# A minibinder against a Mu phage protein from Shewanella

The target is a Mu phage protein from Shewanella, or possibly one domain of it. Its site combines strands and loops rich in aromatic and polar side chains with helices that supply charged groups.

Target sequence: MDFNAIAKVTQDYEEACDQKSVLVDYLLKLIDRANGNLGIERVKQEAIKIMDCELAFQHRPVFNPQSDDCYCALDVVFTKNKDVDIIINTFYVHKYGFVFIKNADVYENWLTDREMDLLTDATLRDKVLSPIVSALLKHLEN

Starting binder, 63 residues: SLSIDEIYDLLQQDPEGYMEYIRQAAAEEENPENRERLEESVAAVEAGNNKRALFLAYVALFQ

Co-folded model of the target and the binder:
């Protein structure tokens, strides 16, 4: 790997982080507009509260050697009592604005007919919030 | 074969060339789910949805 290839993957990650910020901003705006009707509250810059459970958003790089690019992994972190952090879900965000979920052999994503439909309230509810709530409920089963 | 950045540039500059490239990739694709994604990518360009087209190609070619 030459120096130009290293510089490229660094730039890919920075651009992916910009797209991740767009996703999080739209999600938090949806929660703010709902004004408690979804049972979710915004509590900090990038944190939400559901059923007295605080969830924070954190991010990290992911390198794909098959495509030689980096994307951003957006972790949803359940903070149980100020000192216990558990990653309950992860969304992968690409520099071109794709959002997908990795599981065994399936990538799920947002498919839109138009650019604005990628970040519609319905898509955010169905593809982002619902998986987060489902993952939280699974952790609350104990 | 083209990188995702070269495919992105092709779509922006020459959508007909993009569709021909993706059609050829679909003809060679052995995985039926990925072949369907590539075919849908072409249809998405024809429908004016370049973002969806590019995403489908990315998943099919670089997953």

All structures and binding effects described here come from computation, not measurement.

From helix 1, binder I4 and Y8 rest against target Y96, while binder D5 hydrogen-bonds to that tyrosine and forms salt bridges with target K8 and K95. From helix 4, binder L54, F55 and Y58 gather around target F98. Farther along, binder F62 meets target N64 and S67, and binder Q63 meets target Y107. Each trial alters the best design so far, called the parent.

## Around the target's aromatic patch

In trial 1, Y to R at position 58 leaves a much weaker predicted binder. The parent's Y58 hydrogen-bonds to target D69 and lies against target H94 and F98, whereas the variant cannot be placed reliably. Arginine could in principle pair with aspartate, so the result suggests that complementary charge cannot replace the tyrosine's fit.

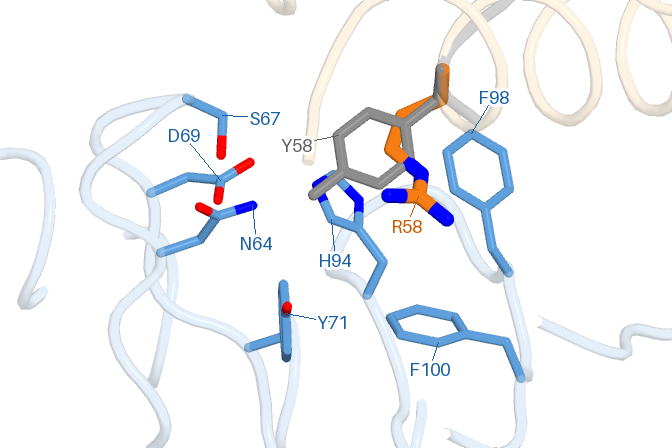
Y to R at position 58, overlaid on the parent's pose, with the old side chain gray, the new one orange and target residues, including D69, H94 and F98, blue. Each close-up shows one of several predicted models, with close polar atoms joined by dashes; the text follows the consensus of the predictions, so the two can differ.

Trial 2 combines Y to F at position 8 with N to G at position 49, and predicted affinity falls sharply. No dependable pose emerges. In the parent, Y8 touches target Y96 and N49 has no steady partner. Either the missing hydroxyl or a more flexible loop could be responsible.

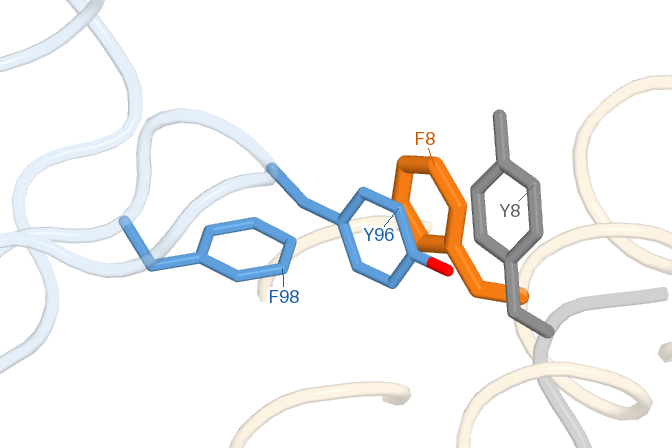
Y to F at position 8, beside target Y96 and F98.

Carrying K to Y at position 51 and R to T at position 52, the binder in trial 3 roughly matches the parent in predicted affinity. Binder K51 only grazes the target, while Y51 hydrogen-bonds to the backbone of target G97 and contacts target F98, D113 and R114. Binder position 52 stays unengaged. The added contacts bring no clear advantage, and the parent is kept.

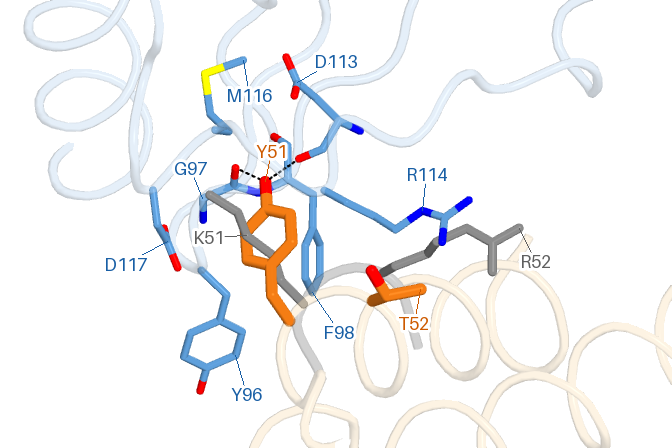
K to Y at position 51 and R to T at position 52, with target G97, F98, D113 and R114.

After L to R at position 54 in trial 4, the binder is expected to lose much of its affinity. Binder L54 sits against target Y96 and F98, but the arginine variant finds no convincing placement. A charged group is probably costly to bury against these rings.

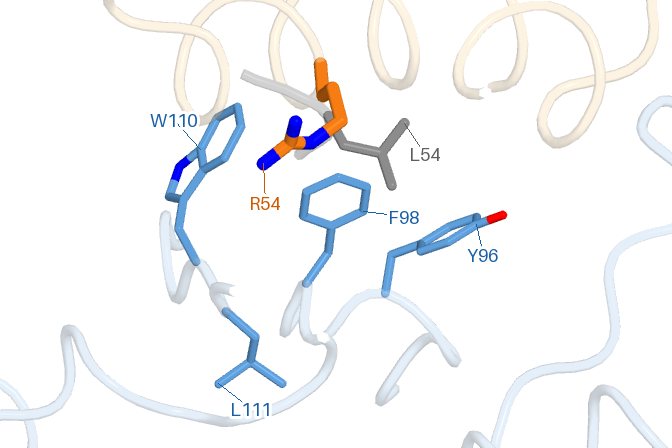
L to R at position 54, near target Y96 and F98.

In trial 5, I to R at position 4 and R to S at position 52 leave a far weaker binder in the model, with no reliable pose. The parent's I4 contacts target Y96, while its R52 has no steady contact. Placing a charge at a nonpolar contact is the likelier cause, although the trial does not isolate it.

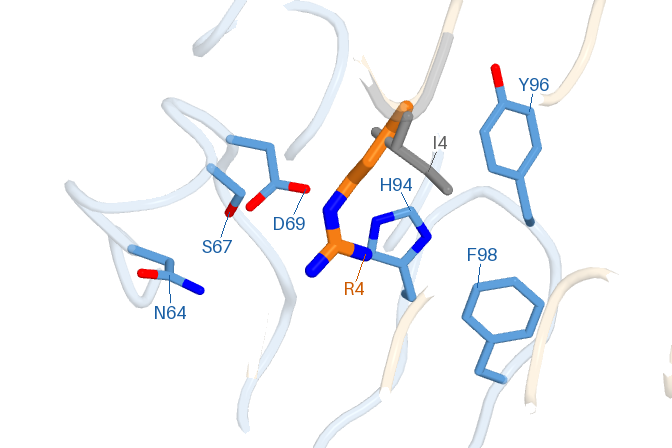
I to R at position 4, overlaid on the parent's pose, with target H94, Y96 and F98.

Under F to Y at position 55 in trial 6, computed affinity holds about steady. The ring keeps its contact with target F98 and also reaches target F100. The hydroxyl appears tolerated without being useful, and the substitution is not retained.

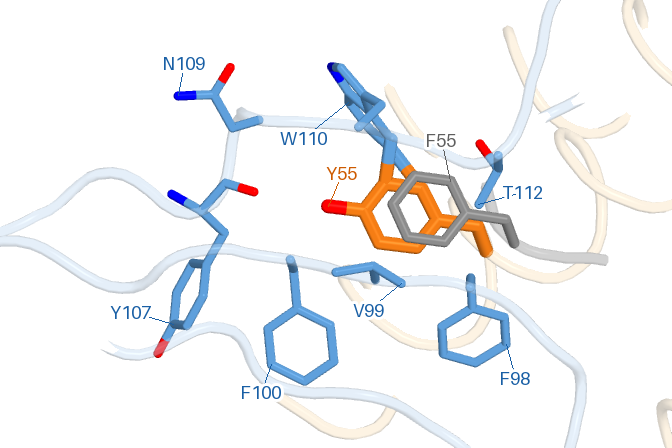
F to Y at position 55, among target F98, F100, Y107 and N109.

## The polar edges of the site

With Y to H at position 8 and N to E at position 49, the binder in trial 7 forms a stronger predicted interaction than the parent. Binder H8 rests on target Y96 as the tyrosine does, and binder E49 brushes target R114 where asparagine has no steady partner. Binder F62 also gains contact with target Q66. Charge attraction may help, but neither substitution can be credited alone. Both pass into the new parent.

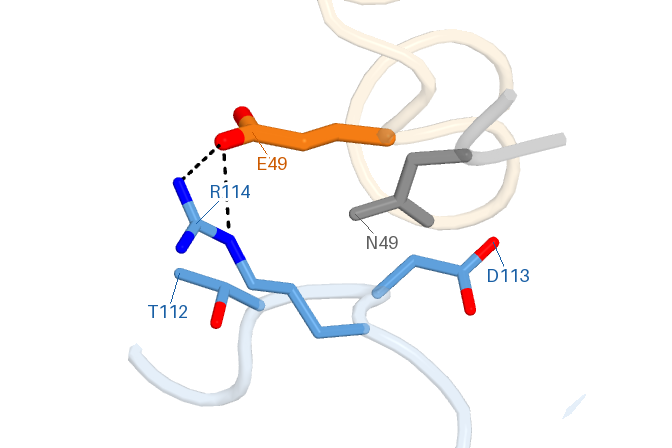
N to E at position 49, with target T112, D113 and R114.

Trial 8 changes F to N at position 62, after which the binder shows a large predicted loss in affinity. Binder F62 lies against target Q66 and S67, with a backbone hydrogen bond to target N64; the asparagine merely skims that loop. Contacts gained elsewhere, including a salt bridge from binder K51 to target D117, apparently cannot make up for the ring.

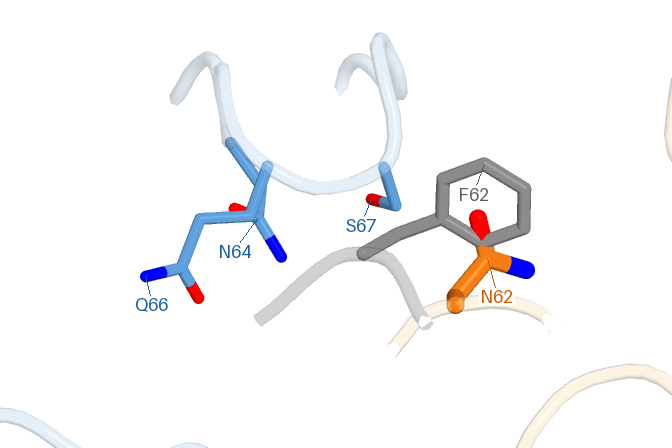
F to N at position 62, beside target N64, Q66 and S67.

In trial 9, Y to H at position 58 is predicted to leave a much weaker binder. In this parent, Y58 hydrogen-bonds to target N64, S67 and D69 while resting on target H94 and F98. The variant has no trustworthy pose. Histidine is also a polar aromatic residue, but is probably too short to span these partners.

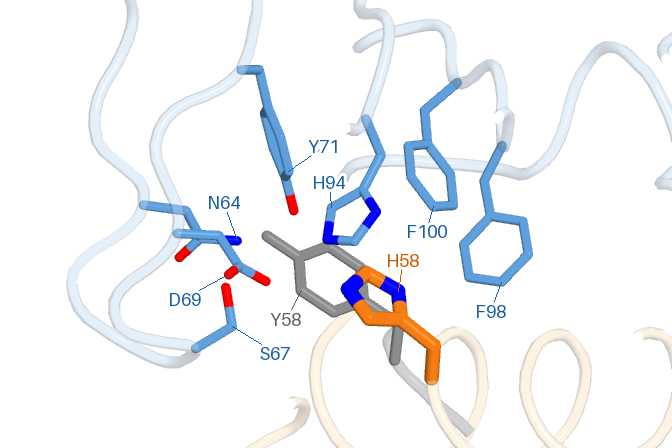
Y to H at position 58, among target N64, S67, D69, H94 and F98.

Under D to M at position 5 in trial 10, modelled affinity drops steeply, and the binder's placement becomes uncertain. Methionine cannot reproduce the aspartate's salt bridges to target K8 and K95, and is a poor hydrogen-bond partner for target Y96. These attractions seem to outweigh any repulsion between binder D5 and nearby target D12.

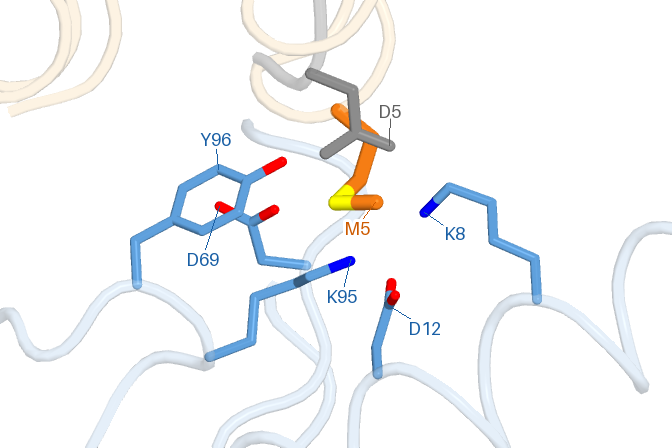
D to M at position 5, with target K8, D12, K95 and Y96.

Carrying R to Q at position 52 and Y to A at position 58, the binder in trial 11 forms a far weaker predicted interaction, without a well-defined pose. The parent's R52 only brushes target N109 and T112, whereas alanine removes the ring and hydroxyl of binder Y58. That loss is the more plausible cause, though the two effects are not separated.

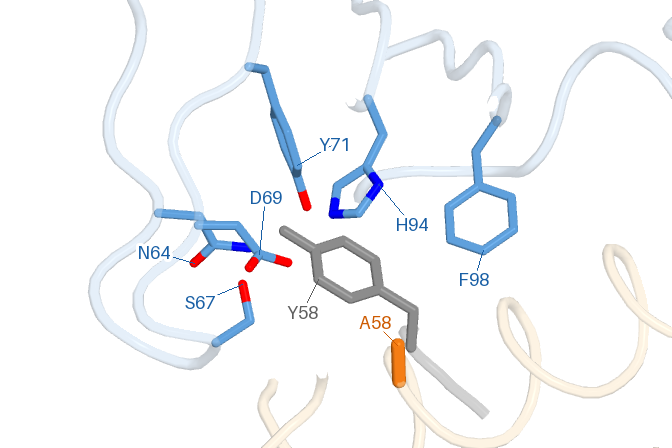
Y to A at position 58, with target N64, S67, D69, H94 and F98.

After F to Y at position 55 and Y to N at position 58 in trial 12, a large loss in affinity is expected. The variant cannot be positioned with confidence. The parent's F55 contacts target F98, F100, E108 and N109, and tyrosine is tolerated there in trial 6. Suspicion therefore falls on asparagine, which lacks the reach and ring of binder Y58.

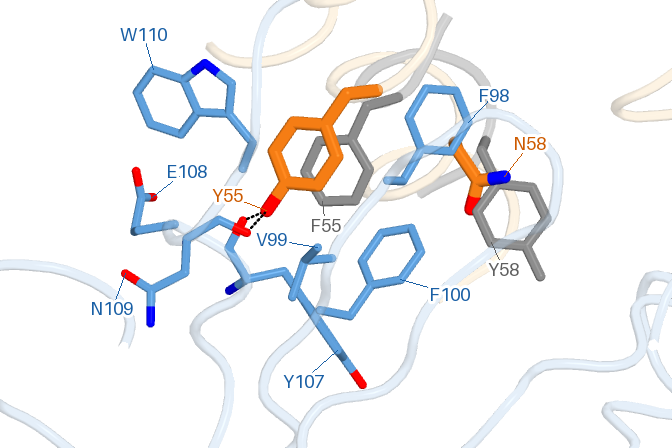
F to Y at position 55 and Y to N at position 58, with target F98, F100, Y107 and N109.

In trial 13, F to V at position 62 leaves a much weaker predicted binder. Valine still touches target S67 but gives up the contacts with target N64 and Q66. The pose shifts, and binder Y58 loses its hold on target N64 and H94. A small nonpolar side chain seems insufficient to seat this end of the helix.

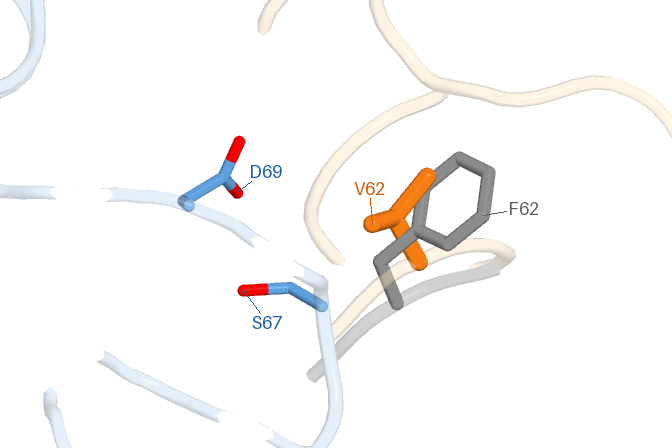
F to V at position 62, with the parent overlaid on the variant's pose, near target S67 and D69.

## Along helix 4 and its flanking loops

Under R to L at position 52 in trial 14, predicted affinity rises greatly. Where arginine only grazes target N109 and T112, leucine settles against N109 and its backbone hydrogen-bonds to target D113. Binder K51 gains a salt bridge with target D117, and binder Y58 gains packing against target S67 and Y71, although binder L54 loses target Y96. A compact nonpolar side chain may let the helix sit more snugly. This variant becomes the parent.

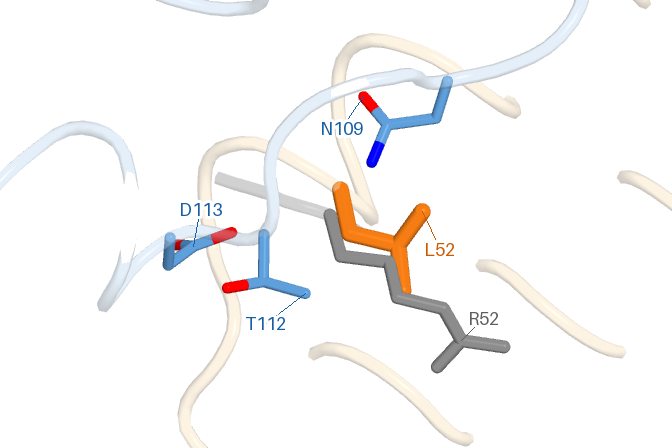
R to L at position 52, beside target N109, T112 and D113.

With E to H at position 49 and F to H at position 55, the binder in trial 15 forms a far weaker computed interaction. Binder position 49 skims target D113 either way. Binder H55 keeps target F98 and gains V106, but loses F100, Y107, E108 and N109. The pose shifts, breaking the salt bridge to target D117. These changes point toward H55 without isolating it.

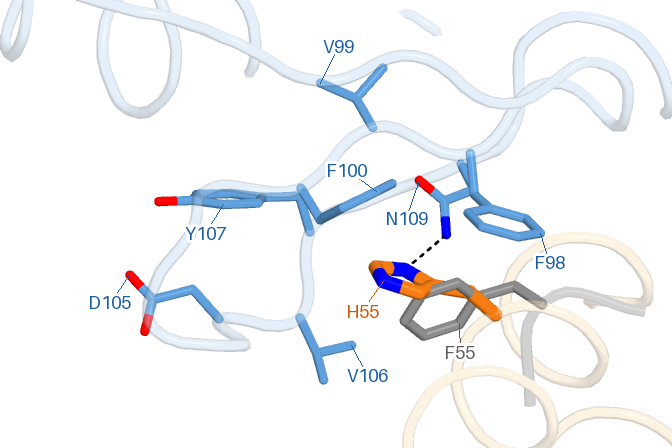
F to H at position 55, among target F98, F100, V106, Y107 and N109.

After H to R at position 8 and F to M at position 55 in trial 16, the binder shows a large predicted loss in affinity. Binder R8 preserves the contact with target Y96. Binder M55 retains target F98, F100 and N109 but not Y107 or E108. A flexible chain may cover this surface less well than a ring, though the arginine could also contribute.

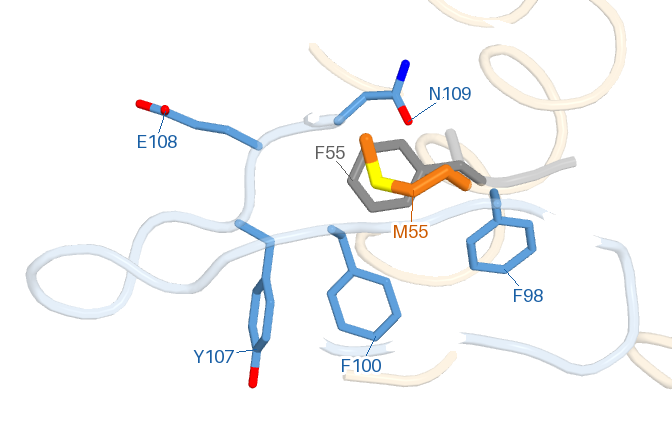
F to M at position 55, with target F98, F100, Y107, E108 and N109.

In trial 17, G to F at position 48 leaves a far weaker binder in the model, with no credible pose. Binder G48 hardly reaches target D113, so its contacts do not explain the result. The loop may need a backbone conformation that glycine adopts more easily.

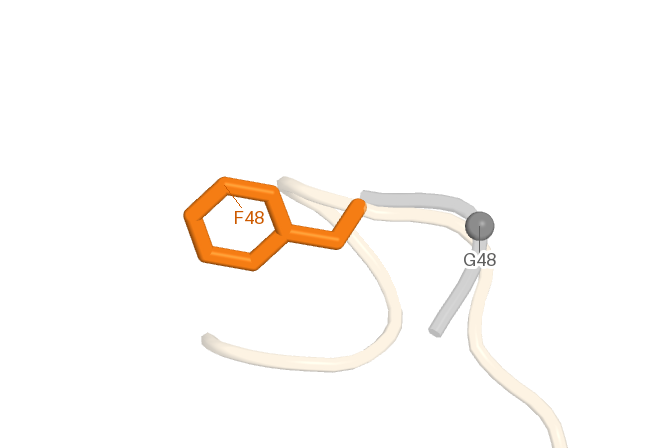
G to F at position 48, overlaid on the parent's pose, with no target residue close enough to draw.

Under F to L at position 55 in trial 18, computed affinity goes down sharply. Like methionine, leucine keeps target F98, F100 and N109 while losing Y107 and E108. Binder Y58 also loses contact with target Y71. Because this substitution stands alone, it is better evidence that the position needs a broad ring as well as hydrophobicity.

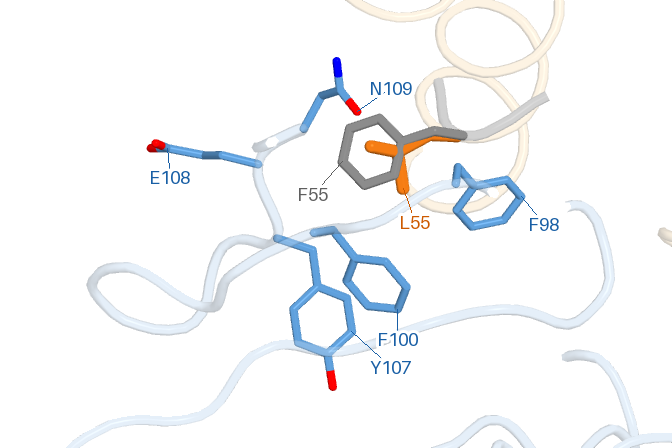
F to L at position 55, with target F98, F100, Y107, E108 and N109.

Carrying Y to M at position 58 and Q to F at position 63, the binder in trial 19 forms a much weaker predicted interaction than the parent. Binder M58 still touches target H94 and F98 but lacks the tyrosine's hydrogen bonds. Binder F63 keeps target Y107 and adds Y71 and F100, while binder F62 loses target Q66. The missing polar network is a likely cause, though neither substitution is tested alone.

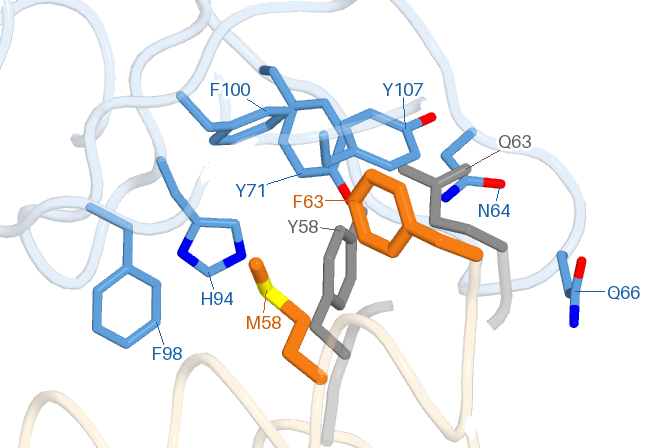
Y to M at position 58 and Q to F at position 63, with target Y71, H94, F98, F100 and Y107.

## The interface as a whole

The best design comes from trial 14 and carries Y to H at position 8, N to E at position 49 and R to L at position 52. It is predicted to bind far better than the starting design, with a confidently modelled interface.

Final binder: SLSIDEIHDLLQQDPEGYMEYIRQAAAEEENPENRERLEESVAAVEAGENKLALFLAYVALFQ

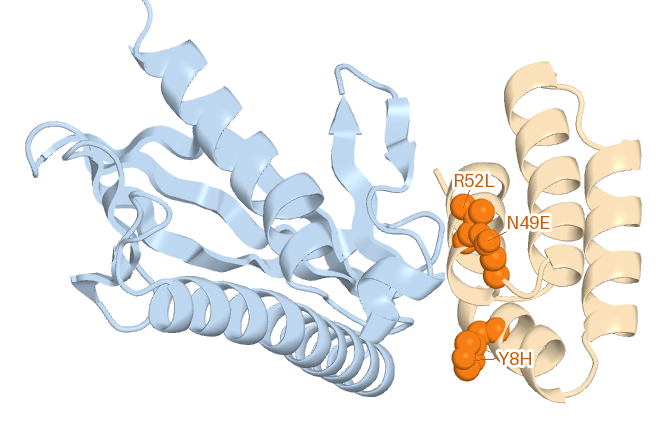
The final complex, with the target pale blue, the binder pale orange and side chains that differ from the start shown as orange spheres.

The predictions favor an aromatic face on binder helix 4. Position 58 needs tyrosine, apparently because it combines packing against target H94 and F98 with hydrogen bonds to target N64, S67 and D69. Binder position 55 favors phenylalanine across the target's strands, with tyrosine tolerated in the starting design, and position 62 favors phenylalanine against target Q66 and S67. Leucine suits binder positions 52 and 54, against target N109 and F98 respectively.

On binder helix 1, the predictions favor aspartate at position 5, facing target K8 and K95. Binder H8, against target Y96, is supported only together with binder E49. The changes to avoid are smaller or nonaromatic side chains at binder positions 55, 58 and 62, arginine at 54 and probably at 4, loss of the carboxylate at 5, and a bulky replacement for G48.